The target is a DUF427 domain-containing protein, named for a domain of unknown function, and the sequence here may cover just one domain of it. The site is a mix of strands and loops, with aromatic, charged and small polar side chains all on offer.

Target sequence: MAKAMWNGQTVAESESFETVEGNIYFPEESVKREFLRPSSTSSSCPWKGQARYFTLLVDGQENPDAAWYYPDPKPAARSVKHHIAFWRGVEVSK

The binder is a nanobody (VHH), and it starts as: QVQLVESGGGSAQPGGSLRLSCAVSGSINNNVLIGWFRQAPGKQRELVARIIKPNSAMNYADSVKGRFTISRDNGWNTVYLQSNSLKPEDSAVYYCNVEDYKTGTLDPYDYWGQGTQVTVSS

The predicted pose of the binder on its target:
Amino acid sequence: MAKAMWNGQTVAESESFETVEGNIYFPEESVKREFLRPSSTSSSCPWKGQARYFTLLVDGQENPDAAWYYPDPKPAARSVKHHIAFWRGVEVSK
Amino acid sequence: QVQLVESGGGSAQPGGSLRLSCAVSGSINNNVLIGWFRQAPGKQRELVARIIKPNSAMNYADSVKGRFTISRDNGWNTVYLQSNSLKPEDSAVYYCNVEDYKTGTLDPYDYWGQGTQVTVSS
């Protein structure tokens, strides 16, 4: 069971997940979308491709770009398609 | 407890290259940004390039895209900045930086090196 928590709330929880580079990637359907806000931030990984981001907003507290995902991952990272990972102080456990 | 030591600075001609290195000692957490900032006299310190360690993503300032490349060794003991096609406006003190995001916090701990001077002749 993987769980992600921010500002006292569970933002994602799933028995199914991927682990890549030590990061837990939650199936997108397991993430509470009411806590996600759009972000214009993007970045590039040489082998995973272009990452897009969400800002977390939980009970009035923002955590900018605290979630990332790959909408069109390169072949070596296809397992993380439709998954979301968290960082920037989000507590992630399994 | 992270210590950062820059090297590889010096003088260059316009169009030249320098390779900066940042030696990293101590334990680095996974939830960090690591990279390079620079500060020219009379200007604010600005981002040059950084790696988001958890996802290996790389961000570059617009002013250096296509000319500078950030990289690291497999163990994250050294982070590099390959600075090509140097211009006089690239002259600055270059600082290695780690921003460490602790679980449950928005404010990172910042670690800075002492800096290395890059001077590109005009």

Numbering runs sequentially along each chain and follows no antibody scheme. Nothing here was measured: every structure and outcome comes from a structure prediction model. A script picks the swaps, and each variant is built on the running best and compared with it. At first that is the starting design, which the model cannot place on the target with confidence.

The first variant combines N55D in CDR2 with T103F in CDR3, and it ranks worse. It adds a negative charge to one loop and an aromatic ring to another, but neither design docks reliably, so there are no contacts to explain the drop.

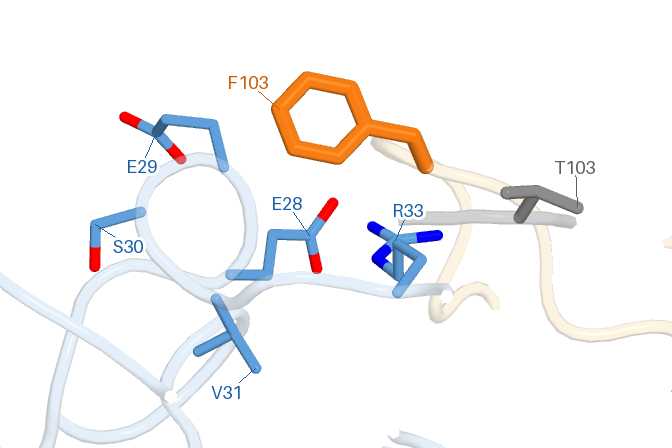
T103F near target Glu28, Glu29 and Arg33, with the old binder laid onto the new pose; old side chains are gray, new ones orange and target residues blue. Here and below, any dashes link polar atoms that lie close in one sampled model; only those that persist from model to model count as bonds in the text.

Y101N, in CDR3, is predicted to weaken binding. A large ring gives way to a short amide, which leaves less surface to bury. With the pose still unsettled, I can't tie that to any target residue.

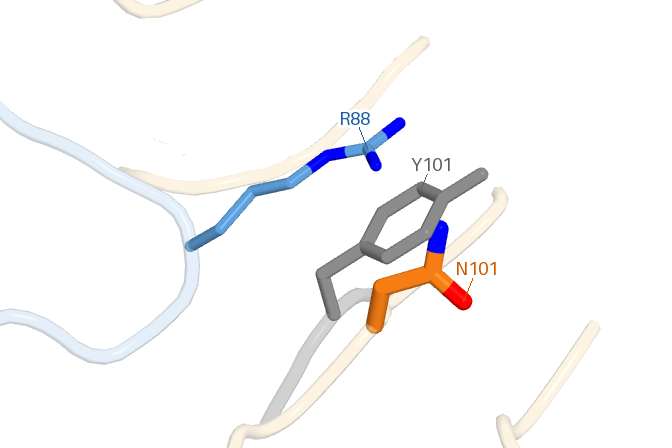
Y101N near target Arg88, with the old binder overlaid on the new pose.

Y101K also ranks worse than the starting design. Lysine offers reach and a positive charge in place of the ring, yet the model still finds no dependable way to dock the binder.

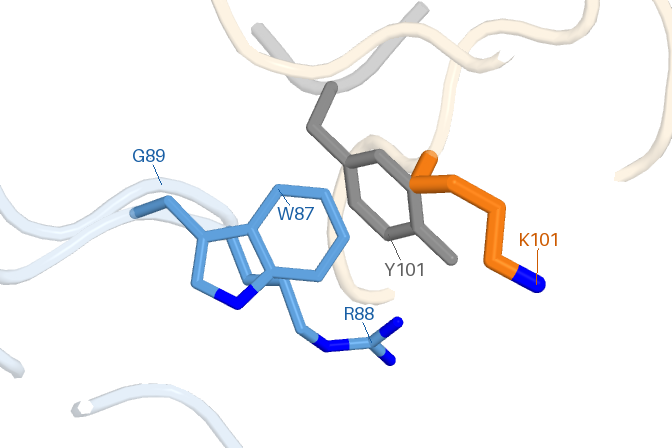
Y101K with target Trp87, Arg88 and Gly89.

With P54S in CDR2 and Y101W together, predicted binding is weaker. One swap loosens the backbone and the other enlarges the ring, but the placement remains uncertain and their effects can't be separated. The starting design stays the running best.

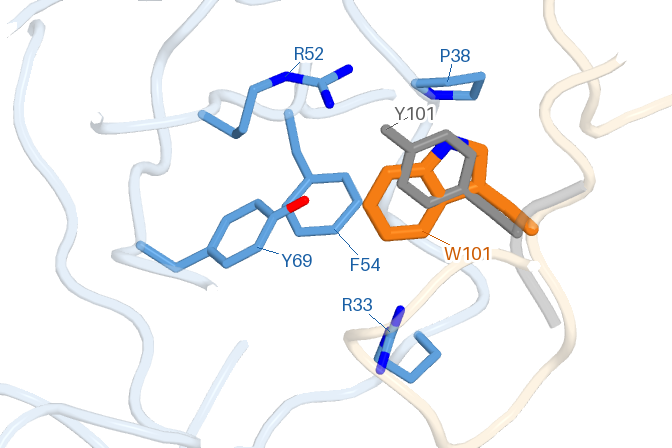
Y101W near target Arg33, Arg52, Phe54 and Tyr69, with the old binder superimposed on the new pose.

L33Y, in CDR1, is predicted to strengthen binding greatly. The binder now has a definite pose, with its Tyr33 lying against the target's Trp87. A tryptophan offers a broad, flat surface, and an aromatic partner plausibly settles against it better than a branched leucine does. This is a single swap, so it earns the credit and is carried forward.

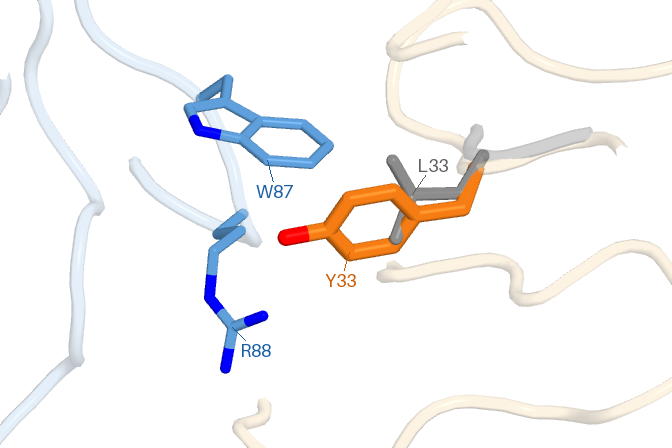
L33Y beside target Trp87 and Arg88.

Next come N55H and M58E, both in CDR2, and the variant is predicted to bind far more tightly. The binder's Asn55 already hydrogen bonds to target Tyr53, rests against target Trp68, and bonds through its backbone to target Lys48. His55 keeps all that and also reaches target Tyr70, with both a hydrogen bond and close packing. Histidine seems well suited to this aromatic cluster, being a flat ring that can also donate and accept hydrogen bonds.

The binder's Glu58 keeps the main-chain hydrogen bond that Met58 made with target Ser44, and adds contact with target Pro46. Elsewhere, binder Tyr33 gains a hydrogen bond to target Arg88, while binder Asn31 loses one to that residue's backbone. This comparison can't divide the gain between the swaps, and both join the running best.

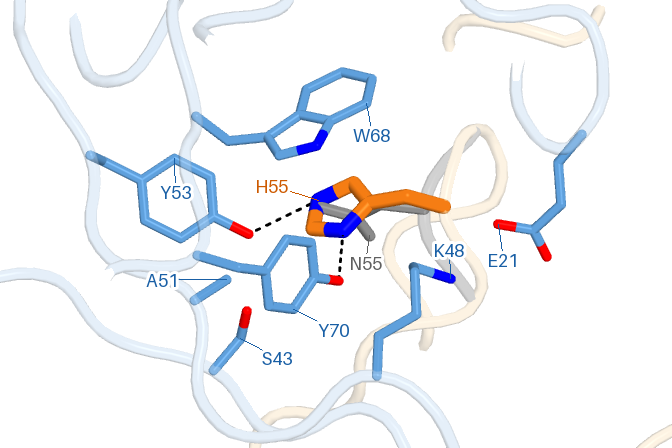
N55H among target Lys48, Tyr53, Trp68 and Tyr70.

Pairing H55N with S56G is predicted to weaken binding. Going back to asparagine keeps the contacts with target Tyr53 and Trp68 but gives up Tyr70 and Lys48. Glycine has no hydroxyl, so the hydrogen bond from binder Ser56 to target Glu21 goes too. Further along CDR2, Glu58 and Asn59 lose their bonds to the target backbone at Ser44 and Ser42. Binder Tyr33 also lets go of target Arg88, and new contacts from binder Asn31 and Ile52 evidently don't compensate. Either swap could be responsible.

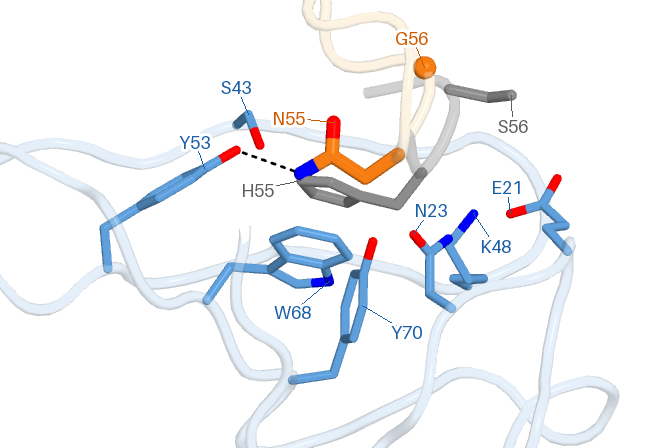
H55N and S56G with target Glu21, Lys48, Tyr53, Trp68 and Tyr70.

N31P, in CDR1, ranks far worse. The binder's Asn31 sits against target Trp87, whereas proline makes no lasting contact with the target. Proline also restricts the backbone and removes its NH, so the cost may include a distorted loop next to the binder's Tyr33.

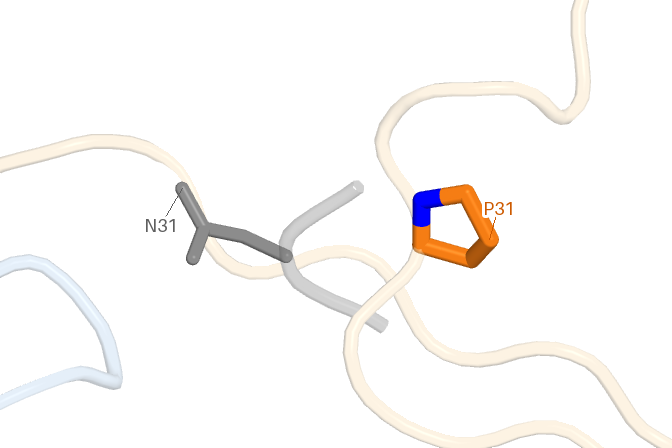
N31P, with the old binder laid onto the new pose and no target residue near enough to draw.

For H55M, predicted binding is much weaker. Methionine keeps the backbone bond to target Lys48 and nestles against target Tyr53, Trp68 and Trp87, but it loses Tyr70 and no longer hydrogen bonds to either tyrosine. The binder's Glu58 and Asn59 again come off the target backbone, while its Asn30 picks up a bond to target Asn23. I infer that hydrophobic bulk alone isn't enough in this cluster.

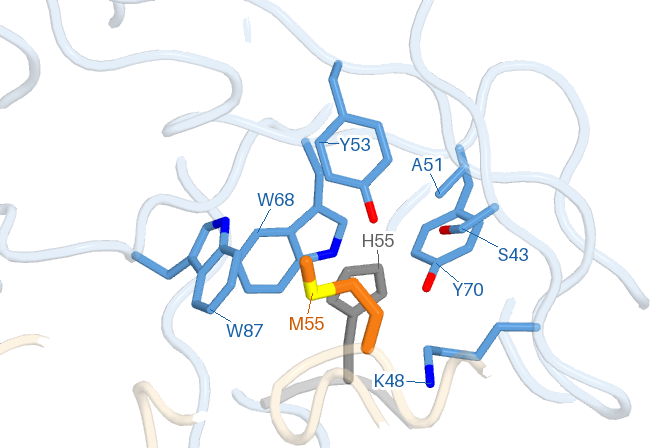
H55M surrounded by target Tyr53, Trp68, Tyr70 and Trp87.

H55Q is predicted to bind more weakly than the running best. Glutamine is capable of hydrogen bonding, yet here it only leans on target Tyr53 and Trp68, keeping the backbone bond to Lys48 and missing Tyr70. The changes at binder Asn30, Glu58 and Asn59 match those seen with methionine. So polarity alone doesn't do it either. Histidine's rigid ring probably positions its nitrogens for the tyrosines and helps seat the rest of CDR2.

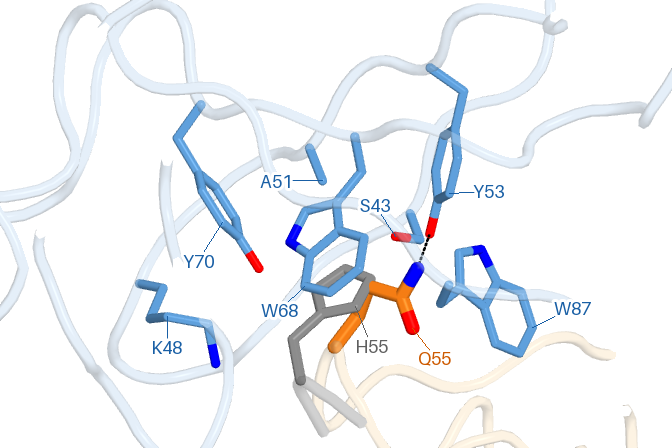
H55Q with target Lys48, Tyr53, Trp68 and Tyr70.

The variant with V32R in CDR1 and E58N in CDR2 ranks much worse. The binder's residue 32 only grazes target Trp87, as either valine or arginine. Its Asn58 keeps the main-chain bond to target Ser44 but no longer meets Pro46. That small change hardly explains so large a drop. A bulky, charged arginine might disturb CDR1, but neither swap is tested alone.

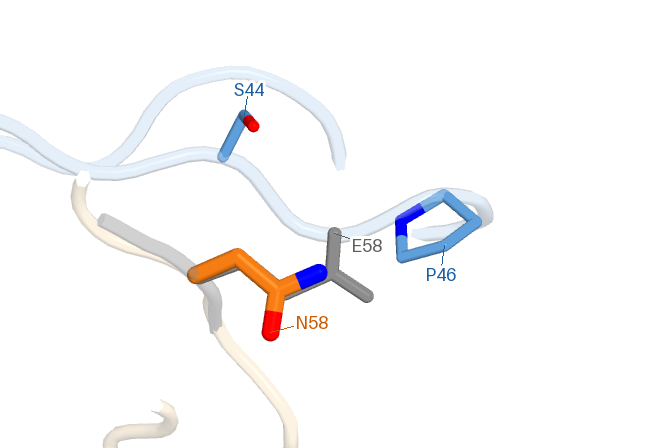
E58N beside target Ser44 and Pro46.

Together, S56R and Y101R are predicted to weaken binding sharply. Beforehand, binder Ser56 hydrogen bonds to target Glu21, and binder Tyr101 both lies along target Arg88 and hydrogen bonds to it. Afterwards the model can no longer place the binder reliably. Arginine at 101 could repel target Arg88, and arginine at 56 may be too long for the serine's spot, despite the nearby negative charge. Both are guesses.

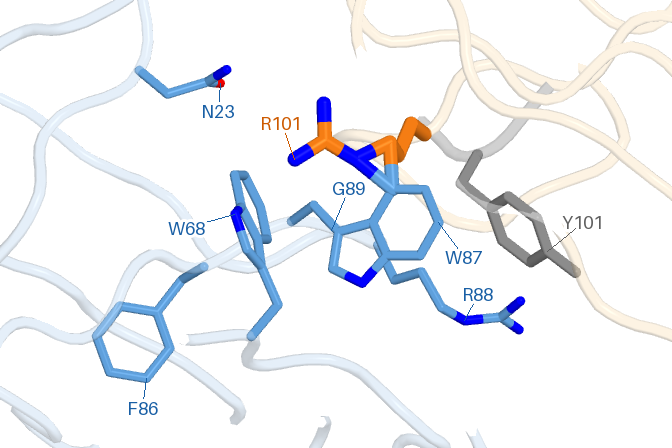
Y101R with target Phe86, Trp87, Arg88 and Gly89.

Y101F leaves predicted binding about the same. The binder's Phe101 loses the hydrogen bond to target Arg88, but it stays against that side chain and also meets target Trp87. This suggests the ring matters more than the hydroxyl, which fits the tendency of arginine to stack on aromatics. The running best keeps its tyrosine.

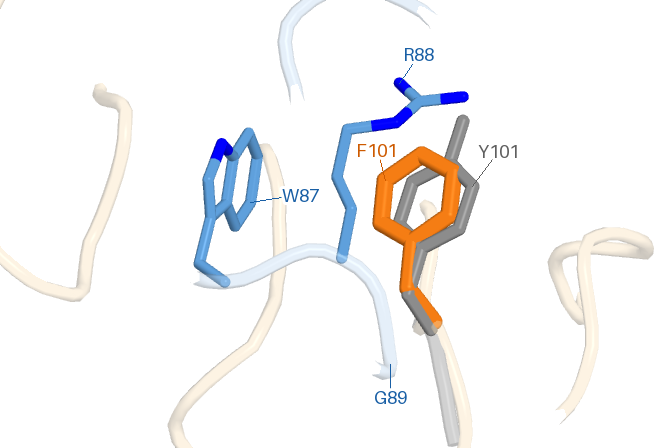
Y101F next to target Trp87, Arg88 and Gly89.

With N31V in CDR1 and I52P in CDR2, the binder is predicted to bind far more weakly. Both original residues rest against target Trp87, and once they are replaced the pose becomes uncertain. Disturbing that contact from two loops at once is a plausible cause, as is proline reshaping CDR2, but the blame can't be assigned.

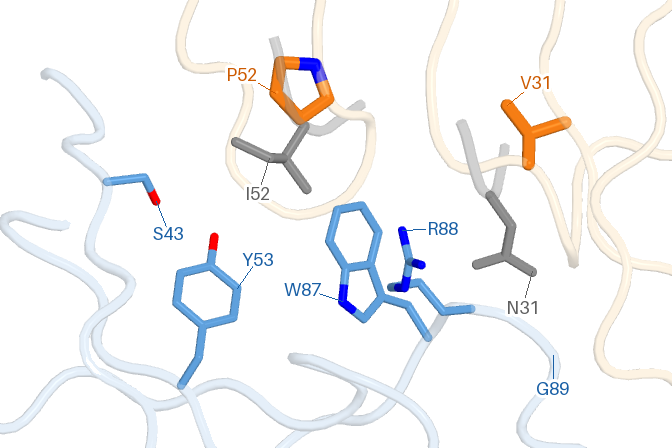
I52P and N31V with target Ser43, Tyr53, Trp87 and Arg88.

Combining I52D with L106I, in CDR3, makes predicted binding much weaker. In the running best, binder Ile52 touches target Trp87, and binder Leu106 covers target Trp6, Gln61, Glu62 and Asn63. The variant has no trustworthy pose. I suspect the aspartate more, since burying a charge against tryptophan is costly while leucine to isoleucine is mild, but this variant can't settle it.

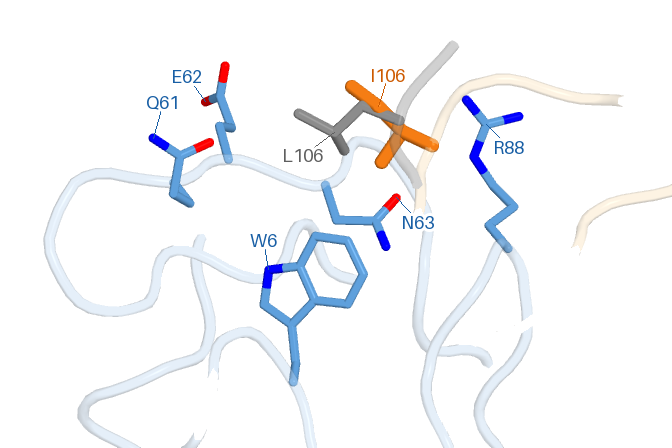
L106I with target Trp6, Gln61, Glu62 and Asn63.

T105S, in CDR3, makes essentially no difference to predicted binding. The binder's Thr105 only brushes target Trp6, Arg88 and Gly89, and serine still brushes the latter two. The methyl group seems to contribute little, and the swap isn't kept.

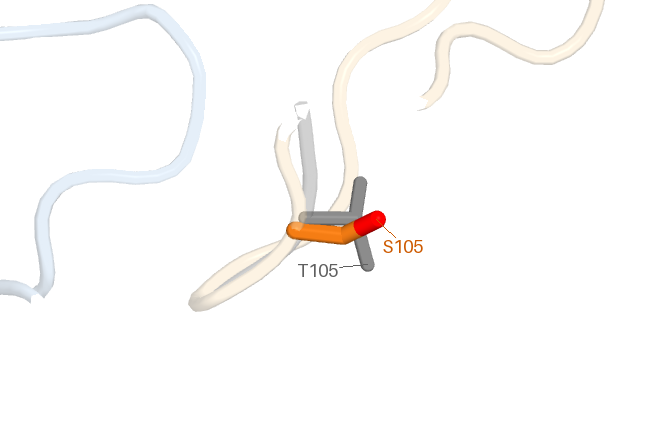
T105S, with no target residue close enough to be shown.

N31H together with L106I is predicted to strengthen binding. The binder's His31 stays against target Trp87, as asparagine did, and adds a hydrogen bond to the backbone of target Gly89. Its Ile106 keeps target Trp6 and Gln61 but drops Glu62 and Asn63. The new bond makes histidine the tempting explanation, though neither swap is isolated. Isoleucine is at least tolerated here, which adds to the suspicion of I52D. Both swaps enter the running best.

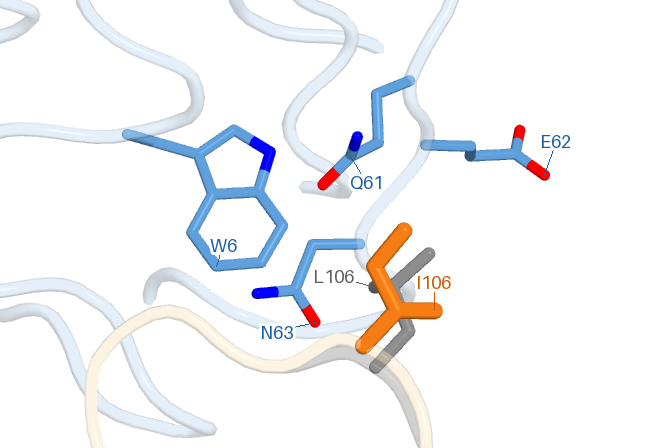
L106I alongside target Trp6, Gln61, Glu62 and Asn63.

The pair Y33L and K102P ranks worse. The binder's Leu33 still contacts target Trp87, and its residue 102 only skims target Gly89 before and after, so the contacts say little about why. Losing the aromatic ring would fit the earlier gain from L33Y, but proline may also strain CDR3. Neither swap is kept.

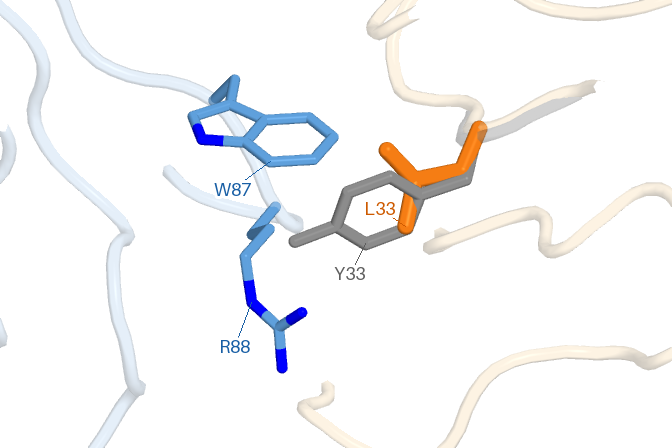
Y33L with target Trp87 and Arg88.

The overall best design carries N31H, L33Y, N55H, M58E and L106I. It ranks far better than the start and has a confidently predicted interface.

Final sequence: QVQLVESGGGSAQPGGSLRLSCAVSGSINNHVYIGWFRQAPGKQRELVARIIKPHSAENYADSVKGRFTISRDNGWNTVYLQSNSLKPEDSAVYYCNVEDYKTGTIDPYDYWGQGTQVTVSS

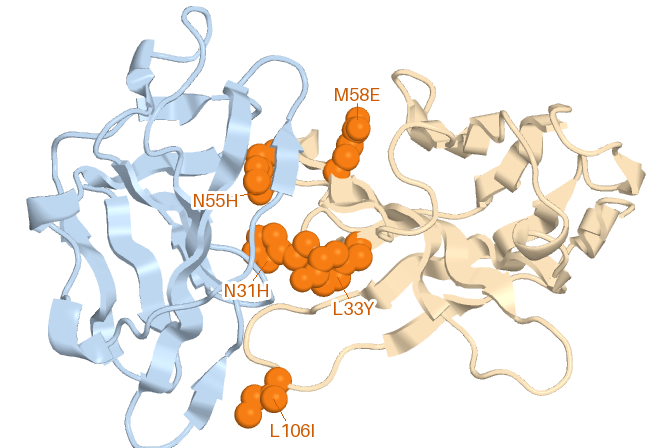
The whole final complex, with the target pale blue, the binder pale orange, and side chains that differ from the start as orange spheres.

So what do the predictions favor against this target? Its Trp87 wants to be surrounded by rings and nonpolar side chains, here the binder's His31, Tyr33, Ile52 and Pro54, with the aromatic at 33 the best-supported gain. The target's Tyr53, Trp68 and Tyr70 favor a ring that can also hydrogen bond, and at binder position 55 histidine outranks both methionine and glutamine. Target Arg88 is well served by an aromatic at binder position 101, where tyrosine and phenylalanine do about equally well.

Around that core, the modelled interface uses binder Ser56 to bond to target Glu21, and Glu58 and Asn59 to hold the target backbone at Ser44 and Ser42. In CDR3, Gly104 pairs with the backbone of target Gly89, Thr103 rests against target Glu91, and a branched hydrophobic residue at 106 covers target Trp6 and Gln61. Position 105 accepts threonine or serine.

The predictions disfavor proline at binder position 31 and flexible replacements for His55. I would also avoid proline or aspartate at 52 and arginine at 32, 56 or 101, though those warnings rest on paired swaps and are less certain.